The starting design was a nanobody (VHH) modelled against a Toprim domain-containing protein from Aquificaceae, with its CDR2, its CDR3 and part of its framework spread over a largely helical face. Nothing here was measured: every structure and every effect on binding was computed.

Target sequence: MTKEPRNLSEWIKELKKASREAVILVEGKNDKKALSKFSIKNVIDLSGKRYADVVDMLEGKWEKVILLFDLDTHGERINQKMKELLSSQGFLVDENFRNFLKKWNIIHIEEINGGKNS

Starting nanobody: EVQLVESGGGLVQPGGSLRLSCAASGVISRIDYVGWFRQAPGKGREFVATHLSLGGRGRTNYADSVKGRFTISRDNAGNSVYLQMNSLRAEDTAVYYCLFDGGLGYVGEKDYKYWGQGTQVTVSS

The predicted pose of the binder on its target:
């Protein structure tokens, strides 16, 4: 993240910039679809995939990975497992985008809508 | 129940070598990921070396501090993992733990991590 976003709109702009040099991992197809609405297409959903399959998909293609799993208990478990696995395999893991969503009380990635939905 | 038993630790002079072994005492039907981690007194547990199985191939990775000096290996049966440690330095002094990750493999499913009890490595003149 090249600068600290002040709101969700800036967060989306920074994520789009970062996705030019990193791949984004999300839990499911709805999360991927939500990001595609903002033309953020460098996204892999992990539904139906094994952890080892994810590493294989990234090997030789990406060095930097942005983790965007939901901020509930299930997503936190996936986040911790994926962070440990990818870091141990030499990938540069970015959790900062995910961590900022706590500030704006966004739990599920599919809830992101750029224009704020209160 | 699976238990991991580390062995091969001990006291060695700087520049020396040790070979750590870690053996599983039960049946682990599937292991995607094995590794060595270490913890020095008063510090957190840090990554040392890992081996990830990717179908018919494997991927190893090492902490920068041990690259070129340490080598992880695994027997073909998959129940033992080794760490060859060469050119040992005082800063390698730590308790070394092995990890076997025997989870179901699918993202979001419960995984089963097995940690050893640790073996002490002390590098001192």
């Amino acid at each position: 993240m090249t600068k600290e976003p002040r709101n969700l709109s800036e967060w989306i702009k920074e994520l789009k910039k970062a996705s030019r040099e990193a791949v984004i991992l999300v839990e499911g197809k709805n999360d991927k679809k939500a990001l595609s609405k903002f033309s953020i297409k460098n996204v892999i959903d992990l539904s139906g995939k094994r952890y080892a399959d994810v590493v294989d998909m990234l090997e030789g293609k990406w060095e930097k990975v942005i983790l965007l799993f939901d901020l509930d208990t299930h997503g936190e478990r996936i986040n911790q497992k994926m962070k440990e696995l990818l870091s141990s395999q030499g990938f540069l893991v970015d959790e900062n985008f995910r961590n900022f969503l706590k500030k704006w009380n966004i739990i599920h990635i599919e809830e992101i809508n750029g224009g704020k939905n209160s | 129940e699976v238990q991991l038993v580390e062995s091969g630790g001990g006291l060695v002079q700087p520049g020396g070598s040790l070979r750590l072994s870690c053996a599983a005492s039960g049946v682990i039907s599937r292991i995607d990921y094995v590794g060595w981690f270490r913890q020095a007194p008063g510090k957190g547990r840090e990554f040392v070396a890992t081996h990830l199985s990717l179908g018919g191939r494997g991927r190893t990775n090492y902490a920068d501090s041990v690259k070129g000096r340490f080598t992880i290996s695994r027997d073909n049966a998959g129940n033992s993992v080794y760490l060859q440690m060469n050119s040992l330095r005082a800063e390698d002094t730590a308790v070394y733990y092995c990890l076997f990750d025997g989870g179901l493999g699918y993202v979001g499913e419960k995984d089963y991590k097995y940690w050893g009890q640790g073996t002490q490595v002390t590098v001192s003149s």

Numbering runs sequentially along each chain, not by an antibody scheme. The binder's Y33, F47, T50, L52, R59 and N61 gathered around the end of a target helix bearing L85, S88 and Q89. In CDR3, G105 and V107 made main-chain hydrogen bonds to target Y51 and K49, while the valine side chain sat among target L46, Y51 and I78. Salt bridges joined binder R57 to target D56, binder D101 and D111 to target K81, and binder K113 to target E84. Each mutant was made from, and compared with, the best design at that point, called the parent.

The first mutant, R30N with R57D and D101E, ranked lower than the parent. R30 in CDR1 had been near the like charge of target R50, whereas R57 and D101 had paired with target D56 and K81. The mutant could not be placed reliably. An aspartate facing target D56 would turn attraction into repulsion, which may have outweighed any relief at position 30.

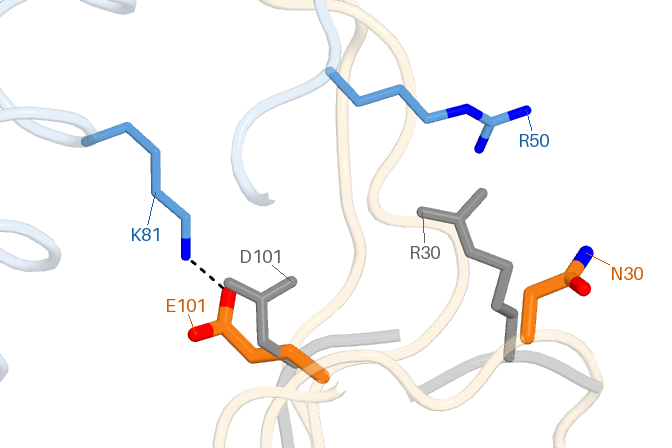
Binder D101E and R30N beside target K81 and R50, with old side chains in gray, new ones in orange and target residues in blue. Throughout, dashed lines are the polar contacts of just the one model drawn; some don't hold up in repeat predictions, and the text doesn't count them.

R30Y, S53Y and G108K together were predicted to weaken binding, and gave no dependable pose. The charge near target R50 was again removed. S53 in CDR2 had only grazed target A52, and G108 in CDR3 had brushed target Y51, H74, R77 and I78. Larger residues may have crowded these spots, and the lysine could have met repulsion from target R77.

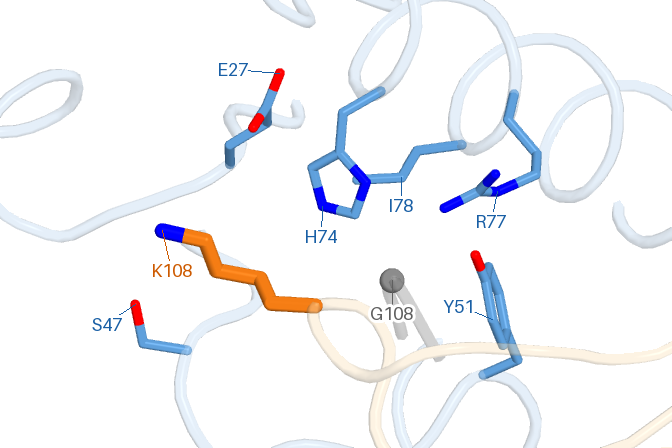
Binder G108K among target Y51, H74, R77 and I78.

With Y33A, L54I and V107D, the modelled interface deteriorated. Y33 had rested against target L85 and hydrogen-bonded to S88, and L54 had covered target A52 and V55. No clear binding mode emerged, but alanine gives up the aromatic ring, and aspartate at 107 would put a charge in the hydrophobic patch of target L46, Y51 and I78. Either could have been costly.

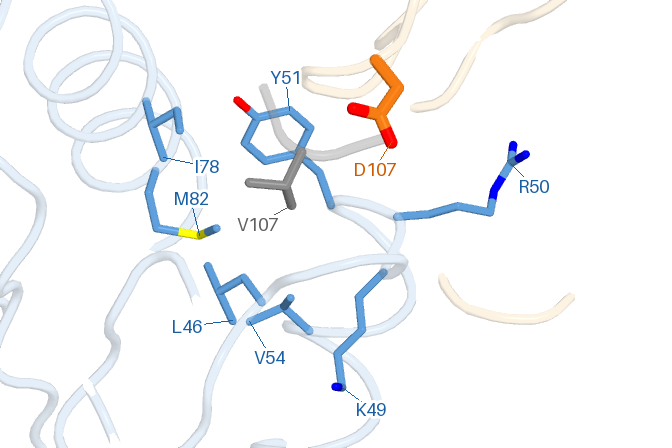
Binder V107D, overlaid on the parent's pose, near target L46, Y51 and I78.

The predicted effect of R30D, L52N and L99F was negative, with the pose left uncertain. Aspartate at 30 might have complemented target R50, but L52 in CDR2 had lain against target V55, L85 and Q89, a mostly nonpolar surface that probably suits an amide poorly. L99 had made no consistent contact.

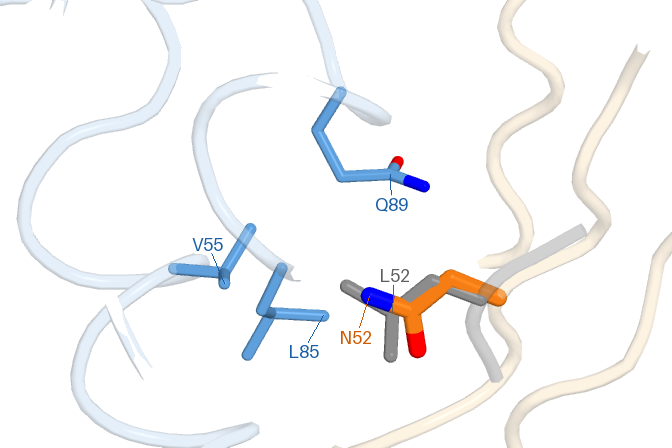
Binder L52N, overlaid on the parent's pose, with target V55, L85 and Q89.

G105M, V107D and K110E, all in CDR3, ranked lower and yielded no trustworthy placement. K110 had not engaged the target steadily, but G105 and V107 had held the loop against the backbone of target Y51 and K49. Replacing glycine may have strained that pairing, while the aspartate again faced a hydrophobic patch.

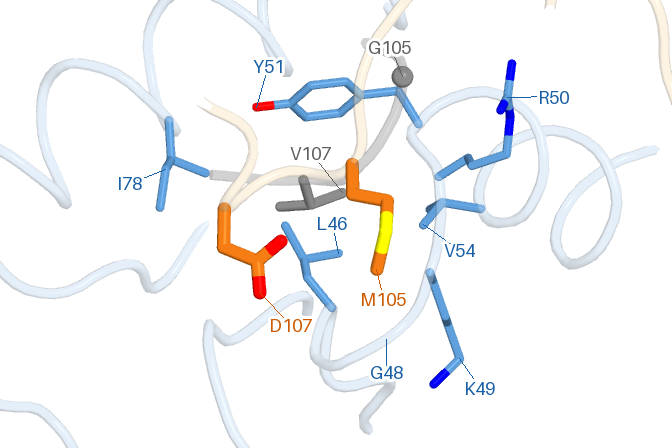
Binder G105M and V107D alongside target L46, K49, Y51 and I78.

Combining R59E, L104F and G108N was predicted to weaken binding, so the starting design remained the parent. R59 had hydrogen-bonded to the backbone of target Q89 and leaned on F91, and glutamate cannot donate such a bond. L104 had only skimmed target R50, and G108 had been similarly marginal. Without a reliable model of the complex, the cause stayed open.

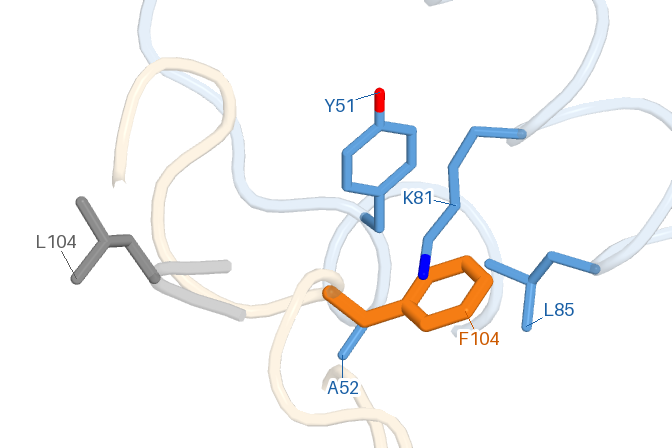
Binder L104F, overlaid on the parent's pose, with target Y51, A52, K81 and L85.

G55R with K113G ranked higher and became the parent. Position 55 in CDR2, previously without a steady partner, now formed salt bridges to target D53 and D56. Removing K113 cost its bridge to target E84, but framework R45 took up that glutamate. Binder L104 also settled against target A52, while D111 kept its bridge to target K81 with less packing. Matching the acidic pair was a plausible source of the gain, though neither substitution was tested alone.

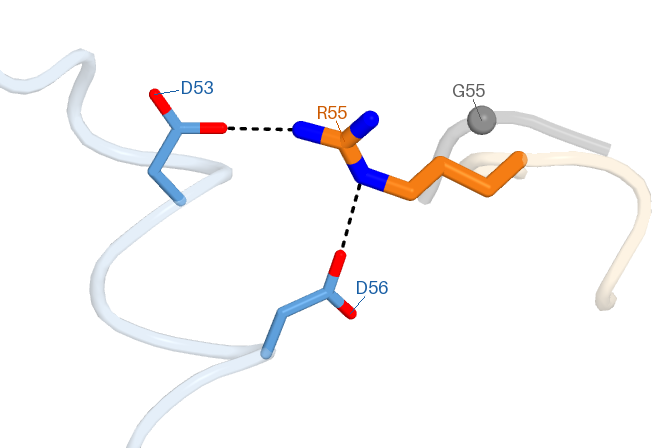
Binder G55R opposite target D53 and D56.

L54I and D111T had a negative predicted effect. Isoleucine kept the contact with target A52 and exchanged D56 for V55, a modest rearrangement. Threonine, being neutral, lost the salt bridge to target K81 and only brushed that lysine and Y51. The bridge from binder R45 to target E84 also disappeared, as did the hydrogen bond from binder T50 to the backbone of target S88. These polar losses seemed the likelier explanation.

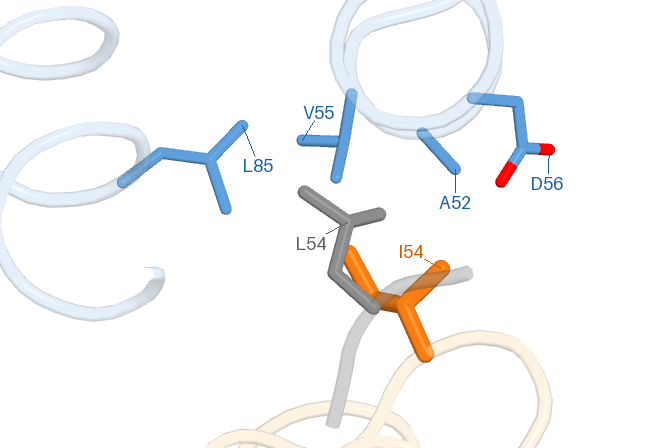
Binder L54I near target A52, V55, D56 and L85, with the parent overlaid on the mutant's pose.

The modelled interface improved with Y33F, G56N and D101W, and all three were carried forward. F33 gave up the hydrogen bond to target S88 but lay against both L85 and S88. W101 traded a salt bridge for packing across target K81, E84 and L85, while position 56 still had no steady contact. Binder L52 gained target L85, and binder N61 now hydrogen-bonded to target Q89, although T50 lost its bond to the target backbone. Fuller nonpolar coverage around target L85 may have paid for the lost polar contacts.

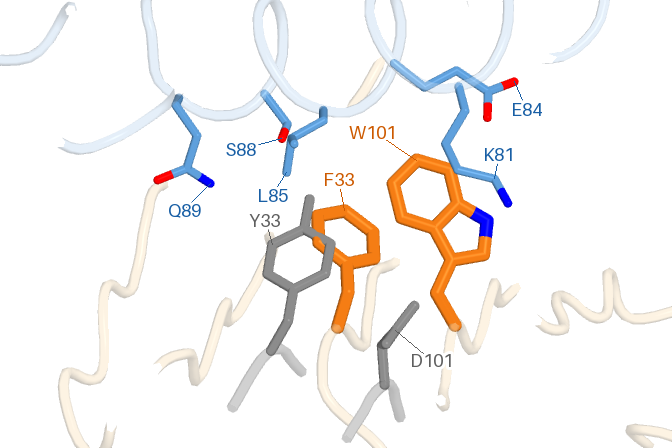
Binder Y33F and D101W against target K81, E84, L85 and S88.

L52F, R59L and V107P ranked far lower, with no credible pose. In this parent, L52 touched target L85 and Q89, and R59 bridged to target D56 and E59, which leucine cannot do. V107 contacted target L46, Y51, I78 and M82 and paired with the backbone of K49. Proline lacks an amide hydrogen and could have broken that pairing, while phenylalanine may have been too bulky at 52.

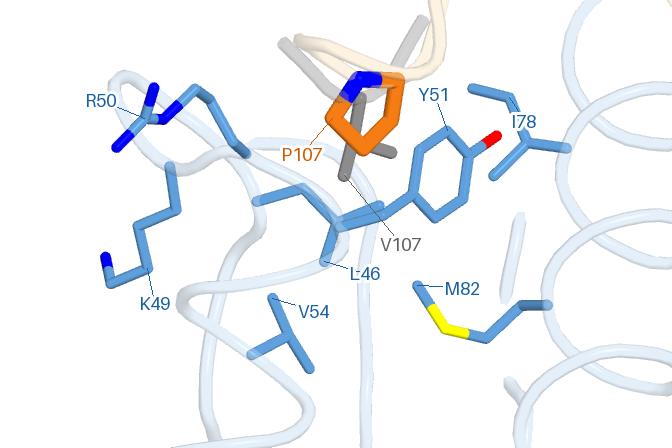
Binder V107P with target L46, K49, Y51, I78 and M82.

L99E, G105D and D111E were predicted to weaken binding greatly, and the nanobody could not be positioned with confidence. L99 had been at the fringe of target E84, so glutamate there risked repulsion. G105D might have disturbed the main-chain bond to target Y51. D111E kept the charge that had paired with target K81, making it the least obvious suspect.

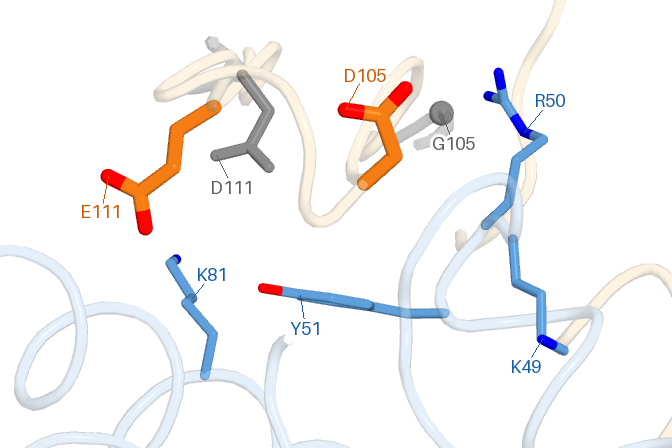
Binder D111E and G105D with target K49, R50, Y51 and K81.

For T50P, L54I and D111N, the predicted effect was strongly negative. T50 had rested on target S88, L54 on target Y51 and A52, and D111 had bridged to target K81. No settled pose showed what replaced these contacts. Proline could have distorted the strand entering CDR2, and asparagine removed the charge facing the lysine.

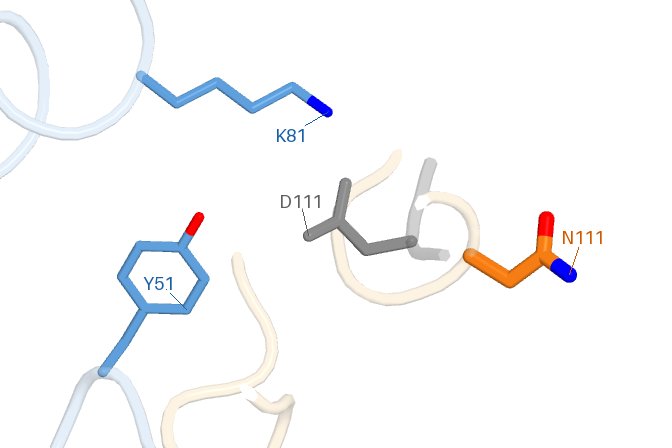
Binder D111N beside target Y51 and K81.

The modelled interface deteriorated sharply with R55I, L104N and V107N, leaving no convincing arrangement. Isoleucine could not keep the bridges from R55 to target D53 and D56. L104 and V107 had both covered target Y51, the valine also reaching L46, I78 and M82. The mutant thus offered a hydrocarbon to an acidic patch and amides to a hydrophobic one, probably a mismatch at both.

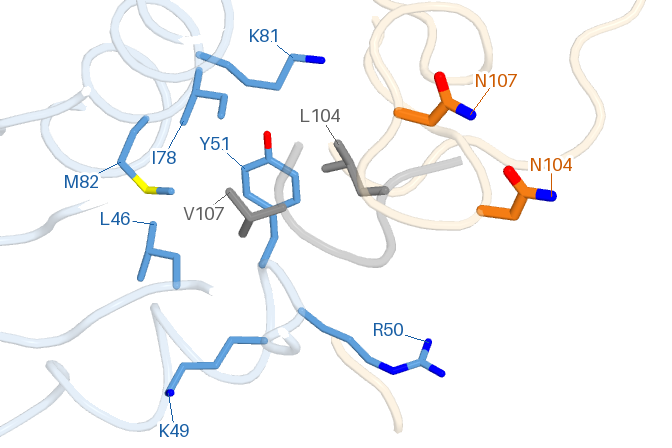
Binder V107N and L104N, overlaid on the parent's pose, near target L46, Y51, I78 and M82.

L54G, W101D and Y106P were predicted to strengthen binding, and this mutant became the parent. The pose shifted. G54 retained only a glancing contact with target A52, and P106 gave up the tyrosine's contacts with target G48, K49 and R50. The restored D101 left target E84 and L85, bridged to K81 again, and now both touched and hydrogen-bonded to Y51. Binder F33 and L52 also closed on target Y51, and binder D32 paired with target R50, though R55 lost its bridge to target D56. Trimming the side chains at 54 and 106 may have allowed this new seating, so the result did not show that aspartate alone beats tryptophan.

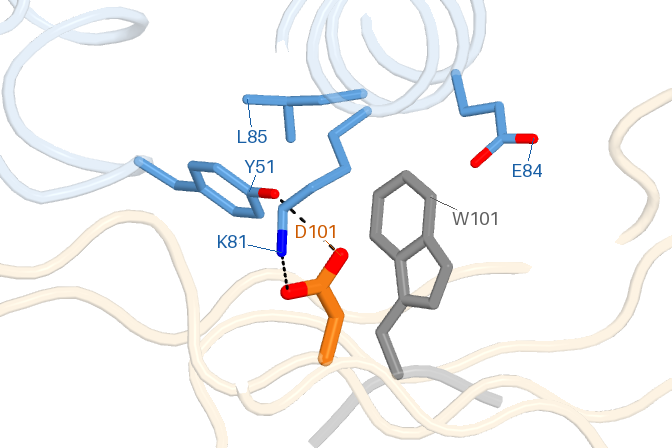
Binder W101D with target Y51, K81, E84 and L85.

I31V, N56R and D111E left the ranking essentially unchanged, and the parent was kept. Positions 31 and 56 had no persistent target contact before or after. Position 111 by now only grazed target K81 with either acid, which probably explained the indifference.

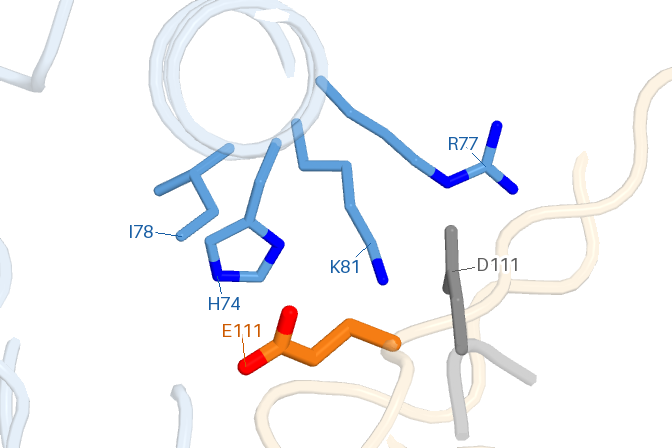
Binder D111E near target H74, R77, I78 and K81.

The best design overall carried Y33F, L54G, G55R, G56N, Y106P and K113G, with position 101 back at aspartate. It ranked far higher than the start, although its interface was predicted with only moderate confidence.

Final nanobody: EVQLVESGGGLVQPGGSLRLSCAASGVISRIDFVGWFRQAPGKGREFVATHLSGRNRGRTNYADSVKGRFTISRDNAGNSVYLQMNSLRAEDTAVYYCLFDGGLGPVGEKDYGYWGQGTQVTVSS

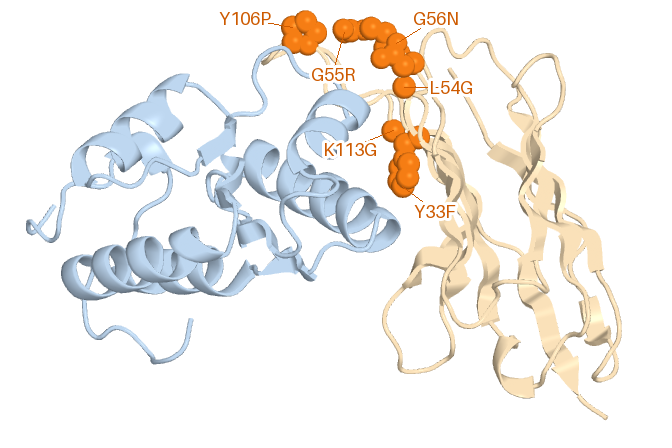
The final complex, with the target in pale blue, the binder in pale orange and side chains that differ from the start as orange spheres.

Taken together, the predictions favored a hydrophobic centre bordered by matched charges, with the caveat that no substitution was tested alone. The centre called for aromatic or aliphatic side chains: binder F33 and L52 over target Y51 and L85, and binder L104 against target L46 and Y51, which V107 had covered before the shift. Framework F37 and W115 lay against target E84, F47 and T50 against target S88, and N61 hydrogen-bonded to target Q89. At the border, the models favored arginines at binder 55, 57 and 59 facing target D53, D56 and E59, and aspartates at binder 32 and 101 facing target R50 and K81.

The predictions disfavored combinations that put polar residues at binder 52 or 107, removed the CDR2 arginines, replaced G105, or neutralized D111 while it bridged to target K81. Proline was accommodated at binder 106, but appeared in strongly disfavored mutants at 50 and 107, and so looked best avoided where the backbone forms a strand or pairs with the target.